# Nanobody design against a bacterial polymerase nucleotidyl transferase domain-containing protein

Target sequence: MTKGEKECIIQTIKIKNDRRKIIMRTTRKENRIIKLLSKEISEFLGDNLVSITLFGSKARGNFDKDSDIDILIVVHNKNRKIREKLYDILFNIDPYYDYRISLKLLSTFEYQKNVEMNSPFIENLNRDGVRL

Starting nanobody, numbered sequentially along the chain: QVQLAESGGGLVQPGGSLRLSCSASGGEFENYAMGWYRQAPGKQRELVASISTLGLGLTNYADSVKGRFTISRDNVEKRVYLEMNNLKPEDTAVYYCNARNRRSQYWGQGTQVTVSS

Predicted structure:
Amino acid sequence: MTKGEKECIIQTIKIKNDRRKIIMRTTRKENRIIKLLSKEISEFLGDNLVSITLFGSKARGNFDKDSDIDILIVVHNKNRKIREKLYDILFNIDPYYDYRISLKLLSTFEYQKNVEMNSPFIENLNRDGVRL
Amino acid sequence: QVQLAESGGGLVQPGGSLRLSCSASGGEFENYAMGWYRQAPGKQRELVASISTLGLGLTNYADSVKGRFTISRDNVEKRVYLEMNNLKPEDTAVYYCNARNRRSQYWGQGTQVTVSS
Repeated sequence: MTKGEKECIIQTIKIKNDRRKIIMRTTRKENRIIKLLSKEISEFLGDNLVSITLFGSKARGNFDKDSDIDILIVVHNKNRKIREKLYDILFNIDPYYDYRISLKLLSTFEYQKNVEMNSPFIENLNRDGVRL
Repeated sequence: QVQLAESGGGLVQPGGSLRLSCSASGGEFENYAMGWYRQAPGKQRELVASISTLGLGLTNYADSVKGRFTISRDNVEKRVYLEMNNLKPEDTAVYYCNARNRRSQYWGQGTQVTVSS
């Protein structure tokens, strides 16, 4: 097995495990709400969307129902209208904060700055984050 | 801006049923999520059921009432309902209608539900 083939297999396994981790780390109701939120955000953002990632304690395998569901949204271009619409989407889905969802919005510029600085946030995200 | 009025409370025996109604006036009813809270003596107010603004009828329930309580809304008549079945003494409380948007929330005056053993 060449080094490139080994890295390809490892990447494929990570992607599969990330989907399974979402199911194992969150309740059935939480998974349904996260999927709906991801779908609505993706439809709104279209080509502006780079990624949606679960992070924080739920991504690390914490099943405590009191833990926040932390969602990172990376977009090409960020402005106040986009932020307001994302919070409208969240409100329409979870108006009583039953799921304790927290949104974090970064532009690709802000995300790249974190990568270049090797911030603790990026290290934790790369280790534990689950792409949605 | 929104005024809420509850009705349908009363005294009922364990195992019985009640239907609470909340009428809304003022504001844009369709833009509000709706909820029912309850508060028993000496306890904090708790959310028992909620229904979203999306028109898809996304609902959520406290674990203690799942399978027994049903929330619904009528956007034409501007009403929200709480159907309560198989009532227990633990359900005894003042029940409050709640309406909210992103900036504000509004409360009714409450209606007493008493389940006596």

Every structure described here, and every gain, loss or lack of change in binding, is a computational estimate rather than a measurement.

## T53L, R100N and N101D

Adding T53L, R100N and N101D to the starting nanobody, the initial template, gives a much poorer predicted binder with no reliable docking arrangement. In the template, Thr53 in CDR2 hydrogen-bonds to target Asn92, and Arg100 in CDR3 lies against target Phe91 and Tyr96, while Asn101 only grazes Phe91. Leucine cannot make that side-chain hydrogen bond, and asparagine offers the rings less surface than arginine. Either change could contribute.

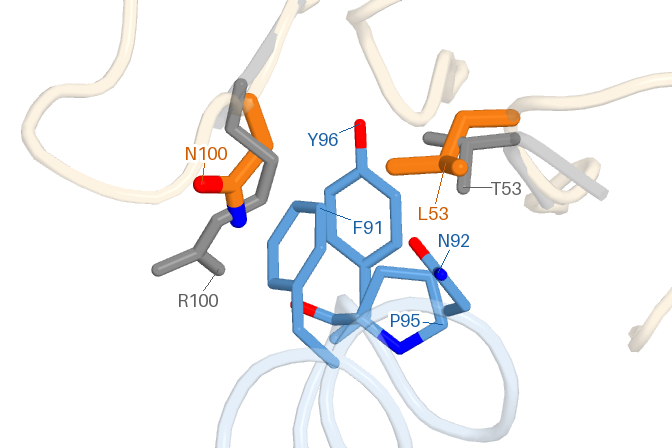
R100N and T53L laid onto the template's pose near target Phe91, Asn92 and Tyr96, with old side chains gray, new ones orange and target residues blue. Throughout, dashed lines are the polar contacts of just the one model drawn; some don't hold up in repeat predictions, and the text doesn't count them.

## S52L, N98E and R100G

Predicted affinity falls sharply with S52L, N98E and R100G, and the pose becomes uncertain. The template's Asn98 in CDR3 both hydrogen-bonds to and rests against target Tyr96. Glutamate would bring a charge to this close contact, while glycine removes the side chain at 100 altogether. Leucine also adds bulk where binder Ser52 skims target Asn92 and Pro95. The template is unchanged.

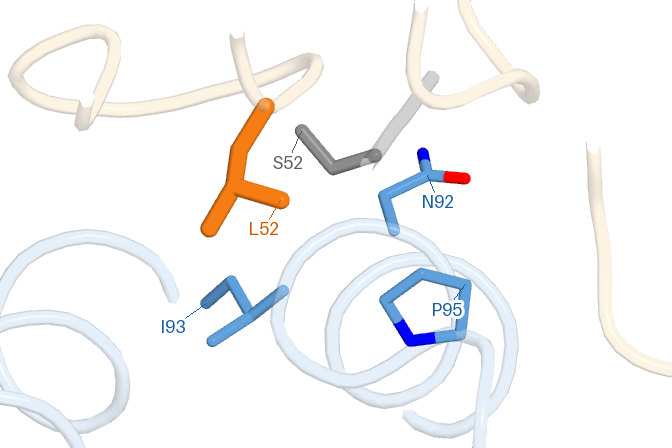
S52L beside target Asn92, Ile93 and Pro95.

## T53H and L58M

The pair T53H and L58M is predicted to be deleterious and yields no dependable pose. Histidine may be too large to reproduce binder Thr53's hydrogen bond to target Asn92. Methionine, though hydrophobic, is longer and more flexible than the template's Leu58, which sits against target Leu36 and Ile93. Neither mutation is kept.

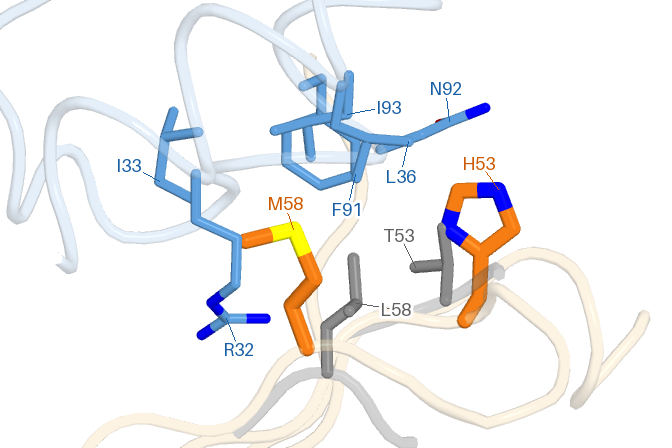
L58M and T53H near target Leu36, Asn92 and Ile93.

## L54F and N101I

With L54F and N101I, the candidate is a far poorer predicted binder, and its placement is unresolved. Binder Leu54 has no consistent target contact in the template, and Asn101 only brushes target Phe91, so the contacts do not explain the loss. Both mutations are dropped.

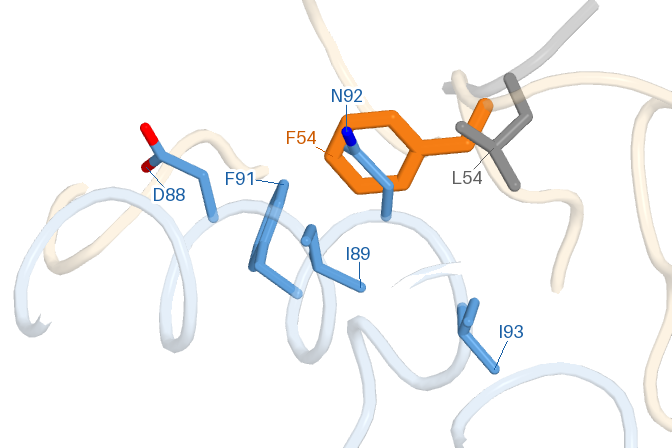
L54F laid onto the template's pose near target Asp88, Asn92 and Ile93.

## L58I and R100K

Predicted affinity rises sharply with L58I and R100K. Binder Ile58 keeps the contact with target Ile93 and exchanges Leu36 for Ile33. Binder Lys100 still lies against target Phe91 and Tyr96, and adds a hydrogen bond to the backbone of Pro95. Lysine plausibly suits this site because its hydrocarbon stretch covers the rings while its amine reaches a carbonyl.

Elsewhere, binder Ser50 gains a hydrogen bond to target Asp98, and framework Asn60 now contacts and hydrogen-bonds to target Tyr99. The credit cannot be divided between the mutations, and both enter the new template.

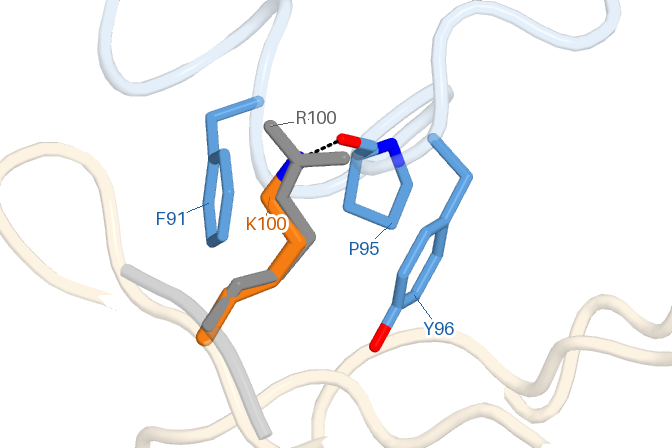
R100K with target Phe91, Pro95 and Tyr96.

## I58V, N101Q and R102F

Combining I58V, N101Q and R102F is predicted to be strongly deleterious, leaving no trustworthy pose. The template's Arg102 in CDR3 forms salt bridges with target Glu84 and Asp88, hydrogen-bonds to the Glu84 backbone and lies against Tyr87 and Phe91. Phenylalanine could supply packing but none of the polar interactions. Valine also shortens the side chain facing target Ile33 and Ile93, while position 101 has little contact to lose. The template stays.

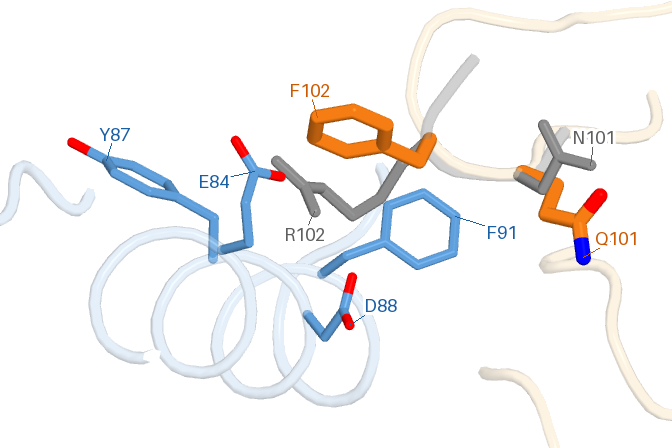
R102F and N101Q laid onto the template's pose by target Glu84, Tyr87, Asp88 and Phe91.

## N101T and R103Y

The candidate carrying N101T and R103Y is a better predicted binder. Binder Arg103 has no stable target contact, whereas Tyr103 hydrogen-bonds to target Glu84, whose carboxylate is a natural partner for a phenolic hydroxyl. Binder Thr101, like the asparagine it replaces, only grazes target Phe91. The new bond is a plausible source of the gain, although neither mutation is tested alone. Both are carried into the template.

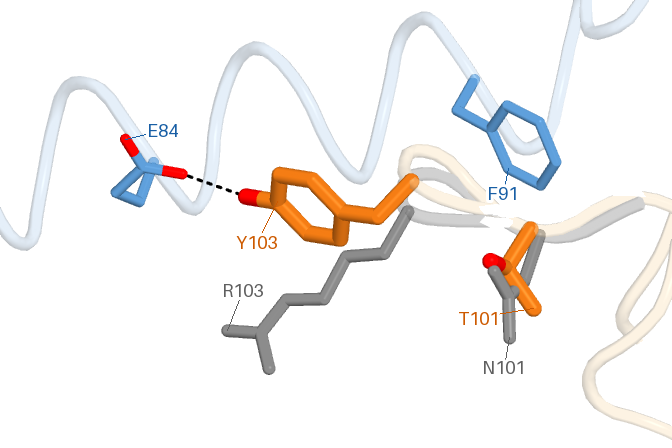
R103Y and N101T with target Glu84 and Phe91.

## T53R and R102Y

Predicted affinity drops steeply with T53R and R102Y, and no convincing pose emerges. The template's Thr53 touches target Phe91 as well as bonding to Asn92, a spot that arginine may overfill. Tyrosine at 102 can donate a hydrogen bond but cannot form salt bridges with target Glu84 and Asp88. Neither mutation is retained.

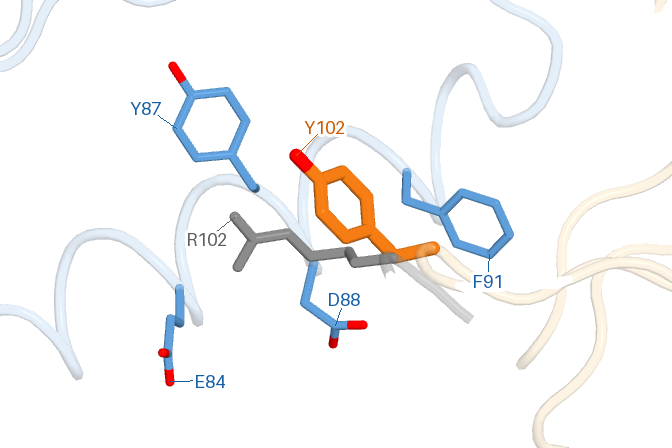
R102Y near target Glu84, Tyr87, Asp88 and Phe91.

## E30S, N31K and Q105E

Together, E30S, N31K and Q105E are predicted to be neutral. Binder positions 30 in CDR1 and 105 in CDR3 make no lasting target contact before or after, and Lys31 skims target Phe91 just as Asn31 does. These charge changes probably lie too far from the main interface to matter much. The template remains as it is.

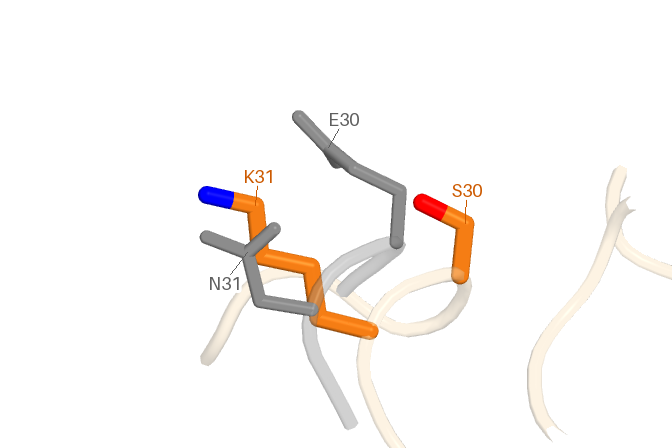
N31K and E30S, with no target residue close enough to be drawn.

## S50A and R102Y

S50A with R102Y makes a much poorer predicted binder whose position on the target is uncertain. The template's Ser50 rests on target Tyr96 and hydrogen-bonds to Asp98, and alanine lacks the hydroxyl for that bond. Position 102 again loses its positive charge. That recurring loss is suggestive, but the accompanying mutation could also be costly. The candidate is set aside.

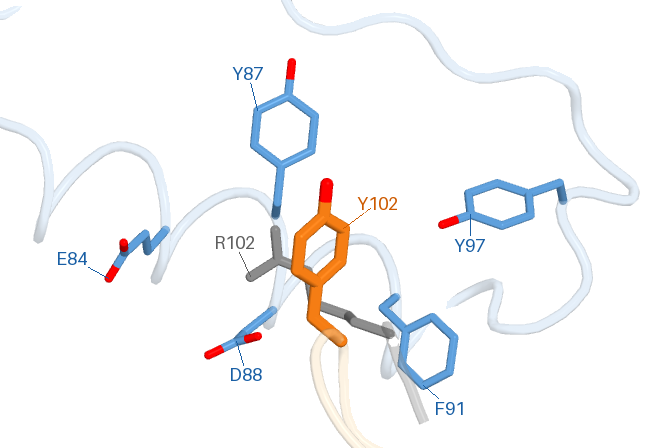
R102Y with target Glu84, Tyr87, Asp88, Phe91 and Tyr97.

## S52T, G55K and G57P

The CDR2 mutations S52T, G55K and G57P are predicted to be beneficial. Binder Thr52, with its extra methyl group, settles against target Pro95, which serine only brushes. Binder Lys55 and Pro57 make no consistent target contact, though replacing glycines may stiffen the loop.

Some packing disappears: binder Thr53 leaves target Phe91, Leu56 leaves target Asn92, and Ile58 leaves target Ile93. The contacts therefore explain the gain only in part. All three mutations join the template.

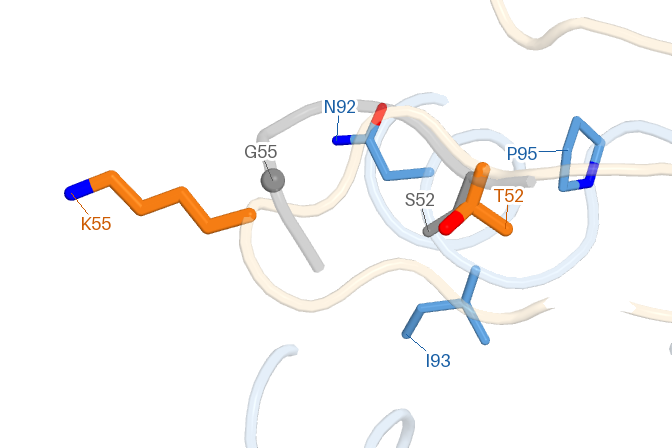
S52T and G55K near target Asn92, Ile93 and Pro95.

## G35M and L54K

Predicted affinity falls a long way with G35M and L54K, and the complex has no well-defined pose. The backbone of binder Gly35 in CDR1 hydrogen-bonds to target Tyr96, so a methionine side chain may occupy space the ring needs. Binder Leu54, which in this template rests against target Asn92, becomes charged. The template is retained.

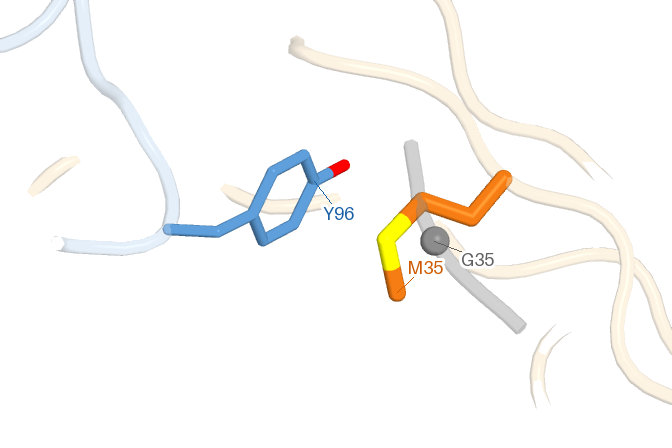
G35M next to target Tyr96.

## G35L and L54I

G35L plus L54I is predicted to be severely deleterious, again without a reliable pose. The change at binder position 54, against target Asn92, is conservative, which points toward crowding of target Tyr96 by the binder's Leu35. That remains an inference, since every candidate altering position 54 is also a poorer predicted binder. Both mutations are discarded.

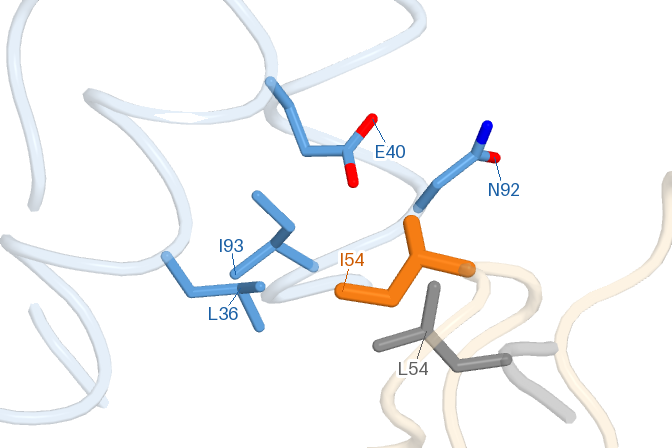
L54I near target Leu36, Glu40, Asn92 and Ile93.

## T53N, T101W and R102Y

The candidate with T53N, T101W and R102Y is a far poorer predicted binder. It docks, but with rearranged contacts. Binder Tyr102 lies against target Asp88 and Asn92, without arginine's salt bridges or its packing on Tyr87 and Phe91. Binder Asn53 loses the hydrogen bond to target Asn92, and Trp101 grazes Asn92 instead of Phe91.

Binder Thr52 also leaves target Pro95, Ala33 shifts its packing from target Phe91 to Tyr96, and Leu54 moves from target Asn92 to Leu36. These contacts, and a new backbone hydrogen bond from binder Leu56 to target Arg32, apparently do not compensate. The template stands.

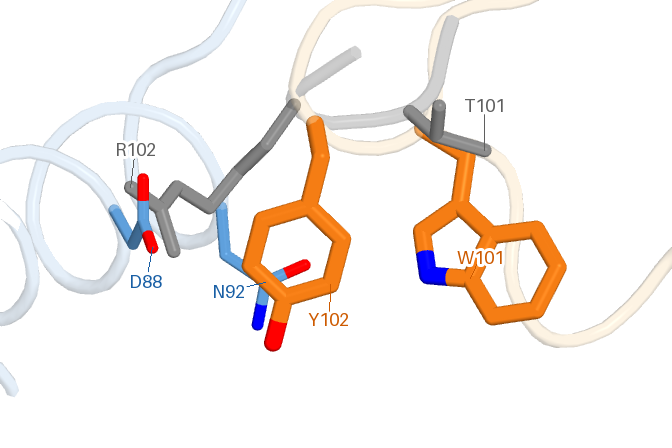
R102Y and T101W near target Asp88 and Asn92, with the template laid onto the new pose.

## A33K and T59N

Predicted affinity declines steeply with A33K and T59N, and no credible pose is found. The template's Ala33 in CDR1 nestles against target Phe91 and Pro95 and makes a backbone hydrogen bond to Tyr96. Lysine is probably too long and too polar for that space. Binder Thr59 bonds to target Lys29 through the backbone, which asparagine could in principle preserve. Neither mutation is adopted.

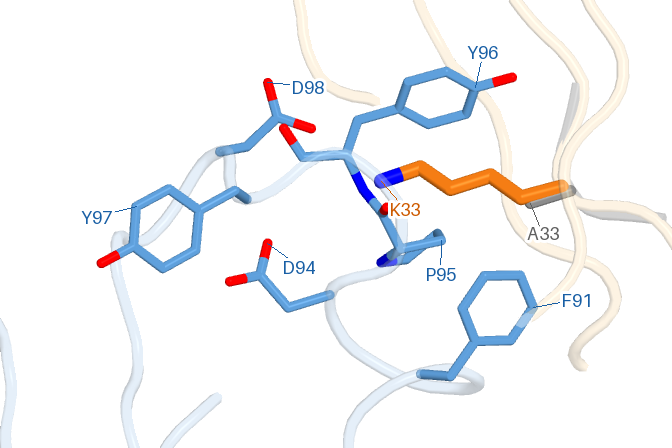
A33K laid onto the template's pose among target Phe91, Pro95 and Tyr96.

## The resulting design

The best design carries S52T, G55K, G57P, L58I, R100K, N101T and R103Y. It is a far better predicted binder than the starting nanobody, with a confidently modelled interface.

Final sequence: QVQLAESGGGLVQPGGSLRLSCSASGGEFENYAMGWYRQAPGKQRELVASITTLKLPITNYADSVKGRFTISRDNVEKRVYLEMNNLKPEDTAVYYCNAKTRYSQYWGQGTQVTVSS

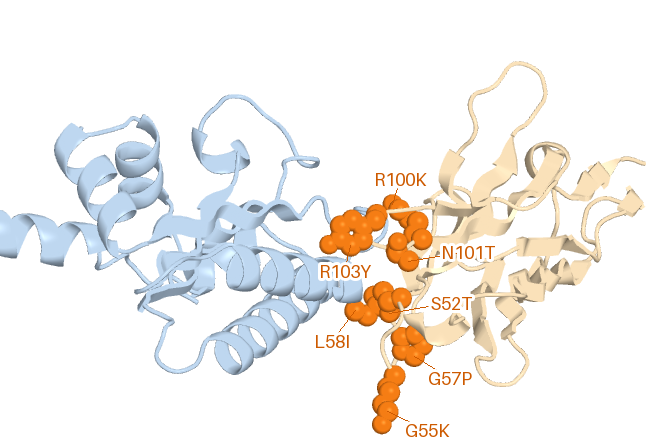
The whole final complex, with the target pale blue, the binder pale orange and side chains that differ from the start as orange spheres.

## What the target asks of a binder

The predictions favor a close fit around the target's Pro95–Tyr96 loop. Binder Tyr37, Leu47, Ser50, Asn98 and Lys100 surround Tyr96, with small residues at 33 and 35 apparently leaving it room. Binder Thr52 rests on target Pro95, and Lys100 combines aromatic packing with a bond to the Pro95 backbone.

On the target's helical surface, the favored partner for Glu84 and Asp88 is arginine at binder position 102, supported by a tyrosine hydroxyl at 103. Target Asn92 is met by the binder's small polar Thr53 and by Leu54, and target Ile33 by the branched hydrophobe Ile58. Binder Ser50, Thr59 and Asn60 supply hydrogen bonds at the edge formed by target Lys29, Asp98 and Tyr99.

The predictions argue against bulk at binder positions 33 and 35, aromatics at 102, short side chains at 100, and replacing Thr53 or Leu54. Each warning rests on combined mutations, so the individual costs are uncertain. Positions 30, 31 and 105 appear tolerant of the changes tried, without predicted benefit.